The target was a Kazal-like domain-containing protein from Bacteroidota, possibly just one domain of it: MKHIIHPLLLLFLINFGCVKNTEVEETCIDERLIDETMACYMIYAPVCGCNNVTYSNDCIANISGVLNYTEGACEETN

The starting binder was an antibody Fv: VH: EVQLVESGGGLVQPGGSLRLSCAASGFTLSDYLMSWVRQAPGKGLEWVSLISIYEGFAYYADSVKGRFTISRDNSKNTLYLQMNSLRAEDTAVYYCARLQGKDPPGGFGVWGQGTLVTVSS VL: DIQMTQSPSSLSASVGDRVTITCQASQDIDDNLNWYQQKPGKAPKLLIYDATSLQTGVPSRFSGSGSGTDFTFTISSLQPEDIATYYCQQMYILPLTFGQGTKVEIK

The predicted pose of the binder on its target:
Amino acid sequence: MKHIIHPLLLLFLINFGCVKNTEVEETCIDERLIDETMACYMIYAPVCGCNNVTYSNDCIANISGVLNYTEGACEETN
Amino acid sequence: EVQLVESGGGLVQPGGSLRLSCAASGFTLSDYLMSWVRQAPGKGLEWVSLISIYEGFAYYADSVKGRFTISRDNSKNTLYLQMNSLRAEDTAVYYCARLQGKDPPGGFGVWGQGTLVTVSS
Amino acid sequence: DIQMTQSPSSLSASVGDRVTITCQASQDIDDNLNWYQQKPGKAPKLLIYDATSLQTGVPSRFSGSGSGTDFTFTISSLQPEDIATYYCQQMYILPLTFGQGTKVEIK
């Protein structure tokens, strides 16, 4: 029974309906630019994407489809 | 054949400026991470700067940050290092180097012959 | 910044000897370590990349091993043309850093 989620799981899924907010679908990620076959250089030189995700370097951000990013890790939001 | 050729070194007074050039042949410069590495006389190797294959990103050692600028001109297939506010401790042979390929990421597999910069009063 | 410490700073060996140079990183760099050879008045030459991978055209007497913080570079049978200074270099995080070098001479 410890892995069985009662009807409360349906409530969580309904509550996650807000996750479908289309504002997150703004033009930060261009899916046509995603390249899962390219190997990037592994040098850690973080960038902060327009989606407020820290990527380990600019190559990783680019092959993840990120259209805009700035030097440095994203600021933490406490 | 893949080749890098540095030029522009010479003798300069403290506080002066120089621009180093690195002409690339046998490959497209903008497809690779490019770097400047220097070596003071009788000393070891020191990384100076790296320019990304993507627009707008260049990285610098703390010892040169704010004084040196790495750039490239893709129409001339040439890498540059603009060195301003030069100091005696900038005296070194300057090498341009190409990171070996995108896959696998590796070391600096292609080097120029180096160009000597001497900063002396 | 990641400090790279090589040992020894210099060594002398006879032709045919096995030569071992160590490199220690101040933090875990996985396998992101390269080895270069530099002869006097020449540019460095990449020998080993990603700790263990032999660069194209490099003789098989050269090898690298290790991961994490401790790395070893080996010349299985020293040749006269191997007189040089050898550098390790981490490619894990900026700033990129080199070891101080190991000068190898023939007795």

Numbering runs sequentially along each chain, with no antibody scheme. The site combined a target loop (M38 to A45), a helix (D58, C59, N62, I63) and strand residues (V47, Y69, T70, E71). Heavy CDR-H2 covered the helix and strands, while light CDR-L3 lay along target I43 to A45. All structures and binding effects here were computed from modeled interfaces, and none was measured.

## Candidate 1: light N32Y

Light N32, in CDR-L1, only grazed target M42. In silico, the variant's affinity was on par with the parent, the best design so far. The tyrosine packed against M42 and heavy K102 reached target M38, but the extra contact apparently added little. The change was dropped.

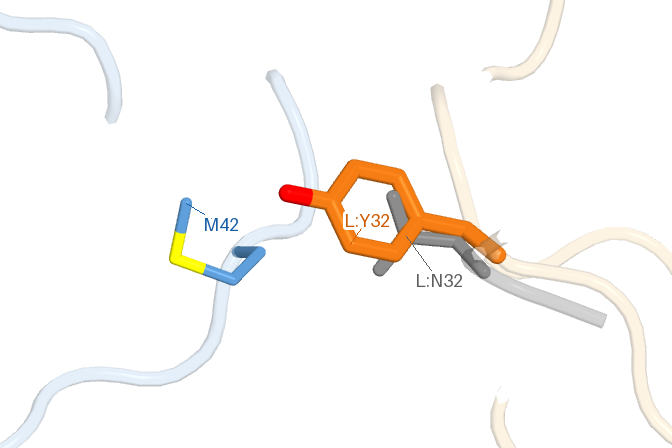
Light N32Y beside target M42, with the old side chain gray, the new one orange and target residues blue. The close-ups each come from a single predicted structure, whose polar contacts are dashed; the text counts only contacts that most of the models share.

## Candidate 2: heavy K102V

Heavy K102, in CDR-H3, brushed target A39. K102V was predicted to bind about as well as the parent. Valine skimmed target M38 through Y41 without settling against them, so it probably traded one loose contact for others. Lysine stayed.

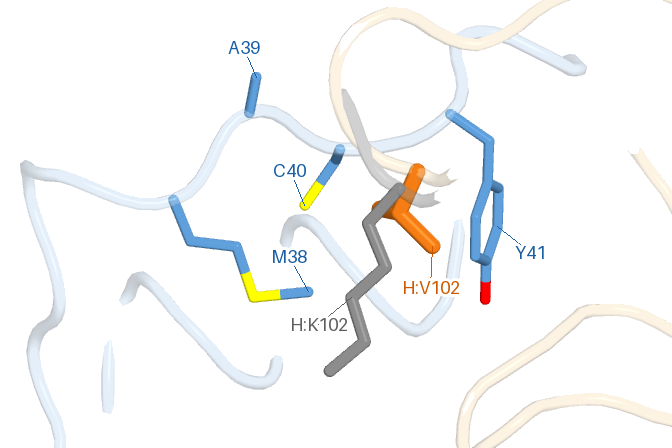
Heavy K102V with target M38, A39, C40 and Y41.

## Candidate 3: heavy E55N, light I93M

Heavy E55, in CDR-H2, had no stable contact, and light I93, in CDR-L3, rested on target Y44. When the pair was modeled, the complex's stability was essentially unaffected. N55 packed and hydrogen-bonded with target Y69, M93 kept the Y44 contact, and the heavy 53 and 54 backbone bonded to target D58. The new bonds may only have repaid the cost of shedding water. Neither change was kept.

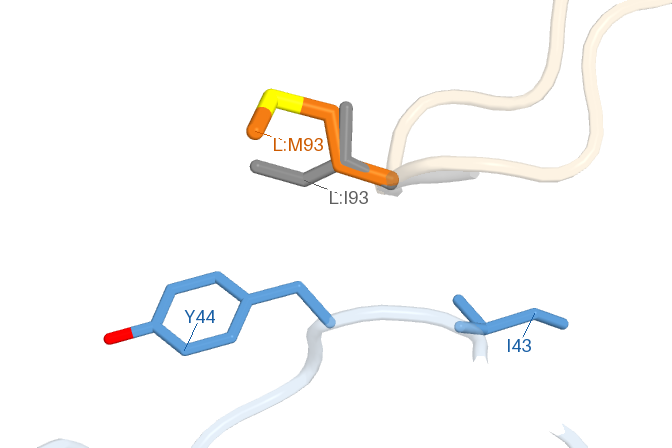
Light I93M with target I43 and Y44.

## Candidate 4: heavy S52N, Y54D, P105L

In CDR-H2, heavy S52 hydrogen-bonded to target D58, and heavy Y54 lay against target D58, C59 and N62. Heavy P105, in CDR-H3, grazed target C40 to M42. With these changes, the binder underperformed the parent in prediction and was discarded. No reliable pose emerged. A carboxylate next to D58 could have been repelled, though any of the changes might have been responsible.

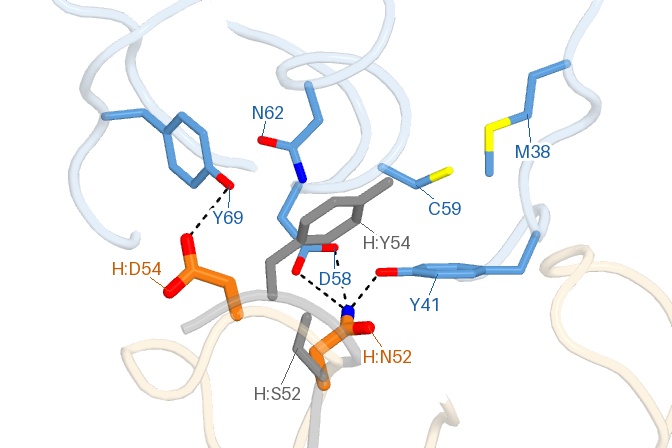
Heavy Y54D and S52N near target Y41, D58, C59 and N62.

## Candidate 5: heavy F57N

Heavy F57, in CDR-H2, covered target V47, Y69, T70 and E71. The variant's computed affinity improved over the parent. Asparagine hydrogen-bonded to target D58 and Y69, suggesting that an amide suited the polar groups bordering this patch. This became the parent.

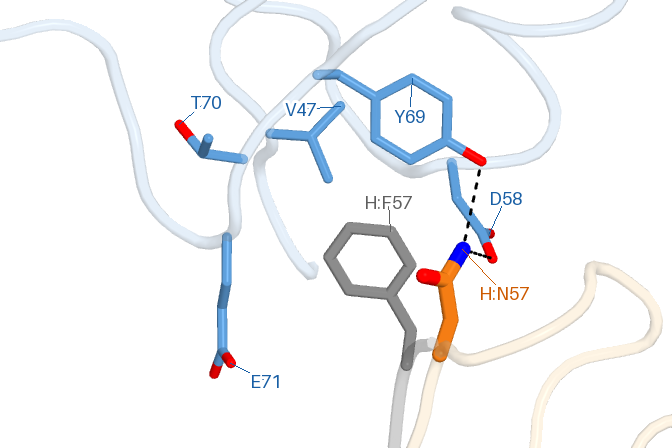
Heavy F57N with target V47, D58, Y69, T70 and E71.

## Candidate 6: heavy Y54L, E55N, light I93M

Heavy Y54 sat on the target helix, heavy E55 had no steady partner, and light I93 touched target Y44. The combination was predicted to be a far poorer binder than the parent and was rejected. It could not be placed with confidence. The other two changes had been tolerated in candidate 3, which cast suspicion on Y54L.

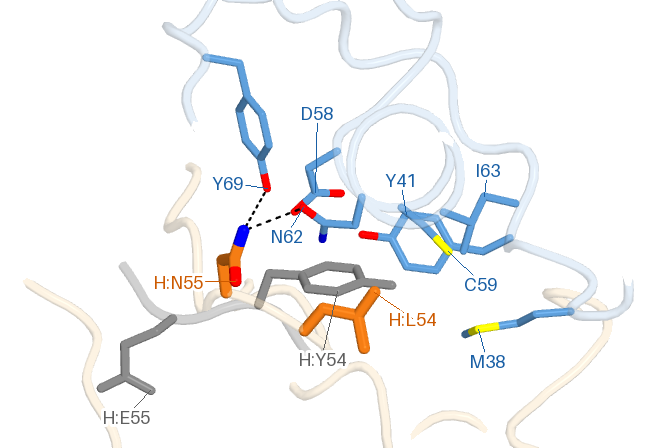
Heavy Y54L and E55N near target D58, C59, N62 and Y69.

## Candidate 7: heavy Y54L, light N32Y, I93M

Heavy Y54 and light I93 met the target helix and Y44 respectively, while light N32 made no lasting contact in this parent. When the changes were modeled, the complex was strongly destabilized. Again there was no trustworthy pose, and again Y54L was involved. The parent stood.

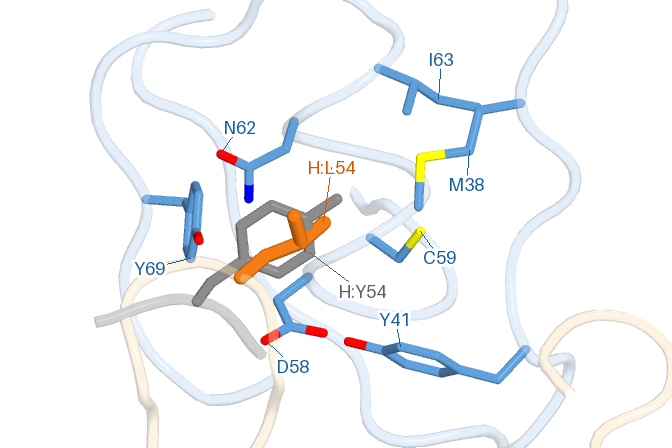
Heavy Y54L near target D58, C59 and N62, with the variant laid onto the parent's pose.

## Candidate 8: heavy Y54L

Here the only change replaced the ring resting on target D58, C59 and N62. With Y54L in place, predicted binding fell far below the parent's, and the pose was unresolved. Y54L alone was therefore enough to do the damage in this parent, perhaps because CDR-H2 needed the ring's broad surface once heavy F57 was gone. Tyrosine stayed.

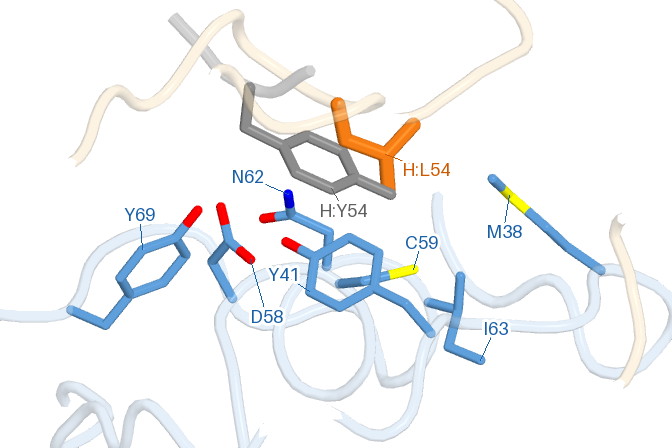
Heavy Y54L near target M38, D58, C59 and N62.

## Candidate 9: heavy L33Q, L50W, Y59N

Heavy L33, in CDR-H1, packed against target Y41. In CDR-H2, heavy L50 grazed target I43 and heavy Y59 touched target A45. In silico, affinity roughly equaled the parent's, but the pose was different. Q33 brushed target M42, W50 packed on M42 and I60, and N59 bonded to the backbone of E36 and M38. That said little about the original pose, and nothing was carried forward.

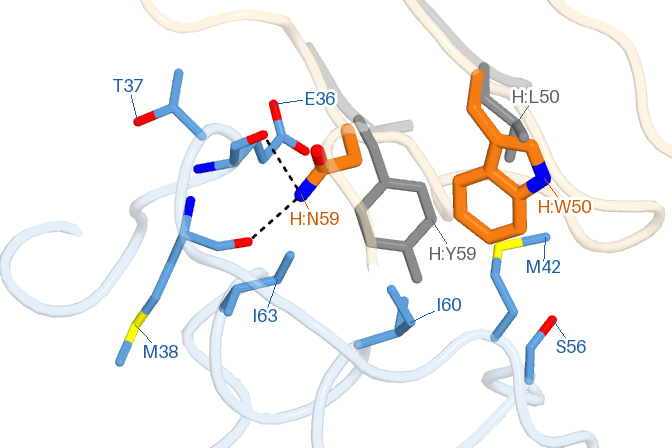
Heavy Y59N and L50W near target E36, M38, M42 and I60, with the parent laid onto the new pose.

## Candidate 10: heavy Y54L, light Y92D

Heavy Y54 leaned on the helix, and light Y92, in CDR-L3, made a backbone-to-backbone hydrogen bond with target Y44. The pair was expected to bind far more weakly than the parent and was dropped. D92 preserved the backbone bond, but L54 had no steady contact, and heavy N57 lost its side-chain bonds to target D58 and Y69. The trouble seemed to lie in CDR-H2.

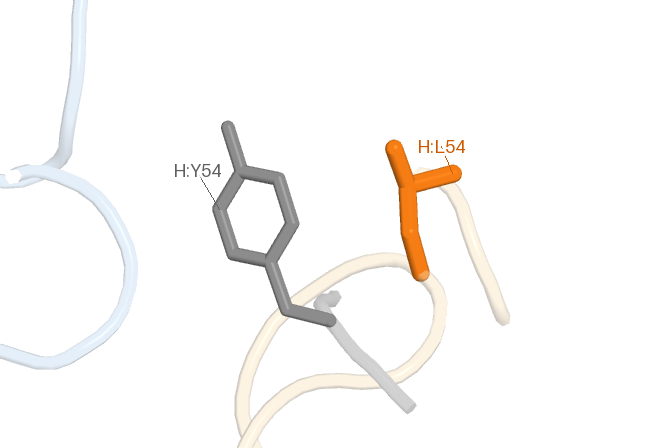
Heavy Y54L, with the parent laid onto the new pose and no target residue close enough to draw.

## Candidate 11: heavy L33V, Y54F, D103Q

Heavy L33 touched target Y41, heavy Y54 the helix, and heavy D103, in CDR-H3, just reached target A39. Modeling these changes destabilized the complex relative to the parent, which was retained. V33 and F54 kept their predecessors' partners, and Q103 packed against A39, so the contacts did not explain the decline.

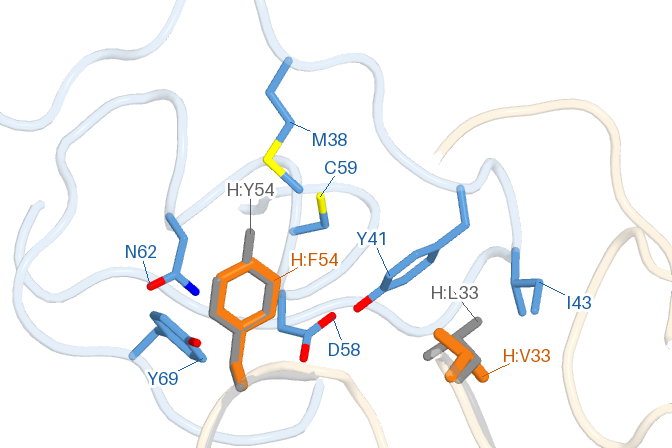
Heavy Y54F and L33V with target Y41, D58, C59 and N62.

## Candidate 12: light Y92D, I93M

Light Y92 held target Y44 through the backbone, and light I93 packed against it. With both changes, the binder outperformed the parent in prediction and replaced it. Both contacts persisted, leaving no obvious explanation. A backbone bond can survive a side-chain swap, and flexible methionine may have fitted the ring better, but neither change was tested alone.

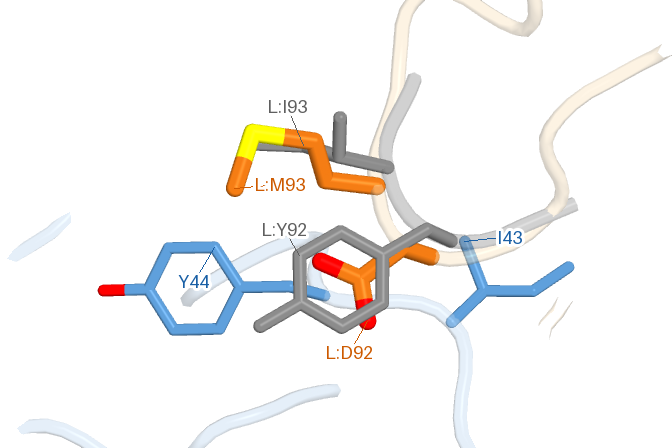
Light Y92D and I93M with target I43 and Y44.

## Candidate 13: heavy L33A, Y54H, G101M

Heavy L33 contacted target Y41, heavy Y54 covered the helix, and heavy G101, in CDR-H3, had no regular partner. Computed affinity declined relative to the parent, so the set was discarded. A33 still touched Y41, and M101 packed on target C40 and Y41. However, H54 left the helix for target M38, and heavy N57 lost its side-chain bonds, which plausibly outweighed the new packing.

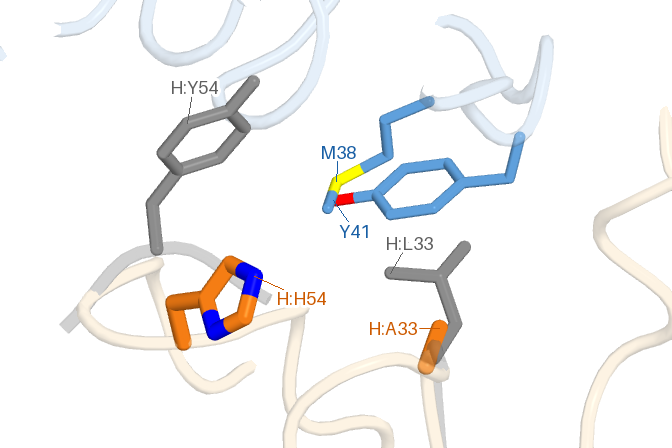
Heavy Y54H and L33A near target M38 and Y41, with the parent laid onto the new pose.

## Candidate 14: heavy L33V, Y54L, N57F

Heavy L33 met target Y41, heavy Y54 lay on the helix, and heavy N57 bonded to target D58 and Y69. This combination was predicted to be a better binder and became the parent. V33 stayed on Y41, L54 packed against target M38, C59 and N62, and the restored F57 covered V47, D58, Y69 and E71. Heavy I53 moved from Y41 to C59, and heavy Y59 bonded to the target A45 backbone.

Every earlier Y54L variant had carried heavy N57 and L33. The ring at 57, the smaller residue at 33, or both may have let CDR-H2 sit where leucine could reach the helix.

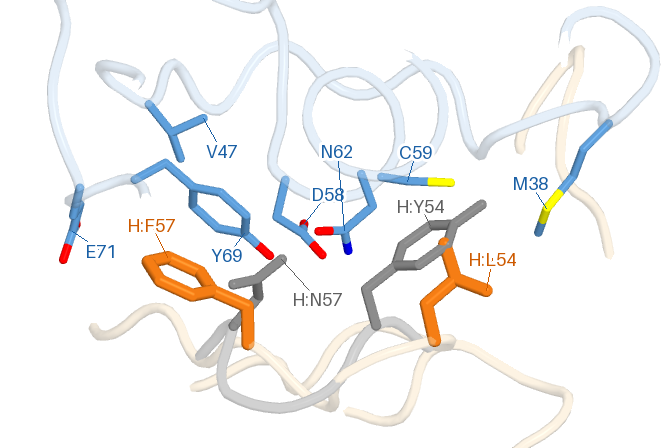
Heavy Y54L and N57F with target M38, V47, D58, C59, N62 and Y69, with the previous parent laid onto the new pose.

## Candidate 15: light D30R

Light D30, in CDR-L1, had no consistent target contact. When D30R was modeled, the complex was greatly destabilized, and the change was rejected. Arginine only brushed target M42, yet heavy L54 lost its hold on M38, C59 and N62. The charge reversal may have shifted how the whole Fv sat.

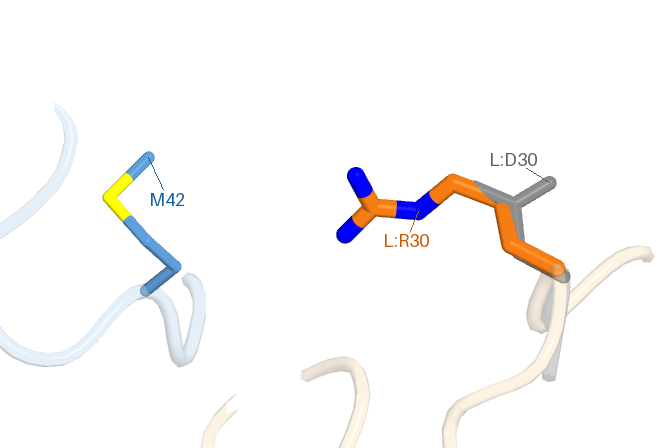
Light D30R beside target M42.

## Candidate 16: heavy L50F, G106S, light D30R

Heavy L50 skimmed target I43, while heavy G106, in CDR-H3, and light D30 had no steady contacts. With these changes, predicted binding fell short of the parent, which stayed. F50 packed on target Y41 and I43, S106 found no partner, and R30 again grazed M42. Heavy S52 lost target Y41, L54 lost C59 and Y59 lost V47. D30R was a plausible cause, given its effect alone.

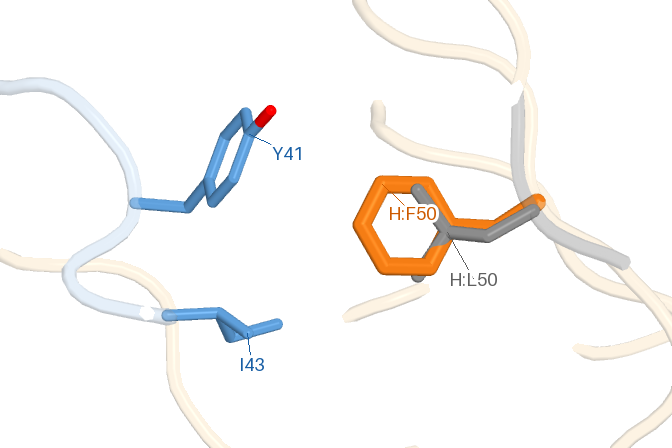
Heavy L50F with target Y41 and I43.

## Candidate 17: heavy S52T, F57L, L99R

Heavy S52 touched target Y41 and bonded to D58, heavy F57 spanned V47, D58, Y69 and E71, and heavy L99, in CDR-H3, grazed Y41 and I43. In silico, affinity dropped far below the parent's, and the changes were discarded. T52 kept the bond and R99 packed on Y41, but L57 reached only D58 and Y69, and heavy L54 came off the target. This fitted the idea that L54 needed F57, without isolating it.

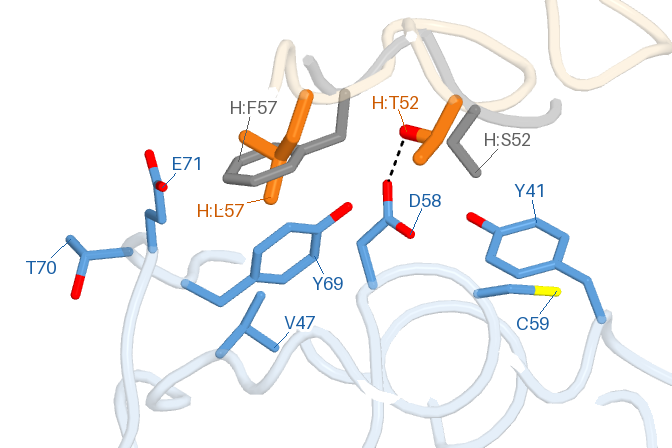
Heavy F57L and S52T with target Y41, V47, D58, Y69 and E71.

## The final design

Candidate 14 was the overall best, carrying heavy L33V and Y54L plus light Y92D and I93M: VH: EVQLVESGGGLVQPGGSLRLSCAASGFTLSDYVMSWVRQAPGKGLEWVSLISILEGFAYYADSVKGRFTISRDNSKNTLYLQMNSLRAEDTAVYYCARLQGKDPPGGFGVWGQGTLVTVSS VL: DIQMTQSPSSLSASVGDRVTITCQASQDIDDNLNWYQQKPGKAPKLLIYDATSLQTGVPSRFSGSGSGTDFTFTISSLQPEDIATYYCQQMDMLPLTFGQGTKVEIK

It was predicted to bind far better than the start, with a confidently modeled interface. That model also showed a salt bridge from heavy framework K65 to target E71, and a backbone hydrogen bond between heavy K102 and target M42.

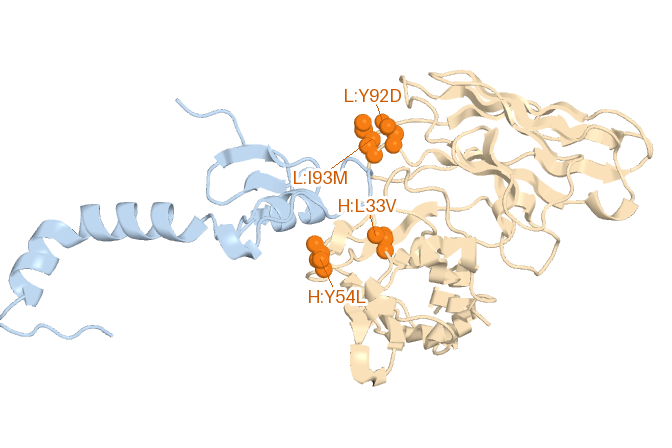
The final complex, with the target pale blue, the binder pale orange and side chains that differ from the start as orange spheres.

## What this target wants

On the target loop, the predictions favored hydrophobic packing and backbone pairing: valine or leucine at heavy 33 against Y41, and light M91, M93 and L94 around I43 to A45. Light 92 bonded through its backbone and needed no ring, with D92 and M93 favored as a pair.

Around the helix and strands, they favored hydrogen-bond donors for target D58, supplied by heavy S52 and Y59, and a matched pair at heavy 54 and 57. Tyrosine at 54 worked with asparagine at 57, while leucine worked only alongside F57 and V33.

They disfavored heavy L54 with N57, arginine at light 30, and combinations that pulled heavy 54 off the helix. Extra contacts at light 32 or heavy 55 and 102 brought no predicted gain in the variants tried.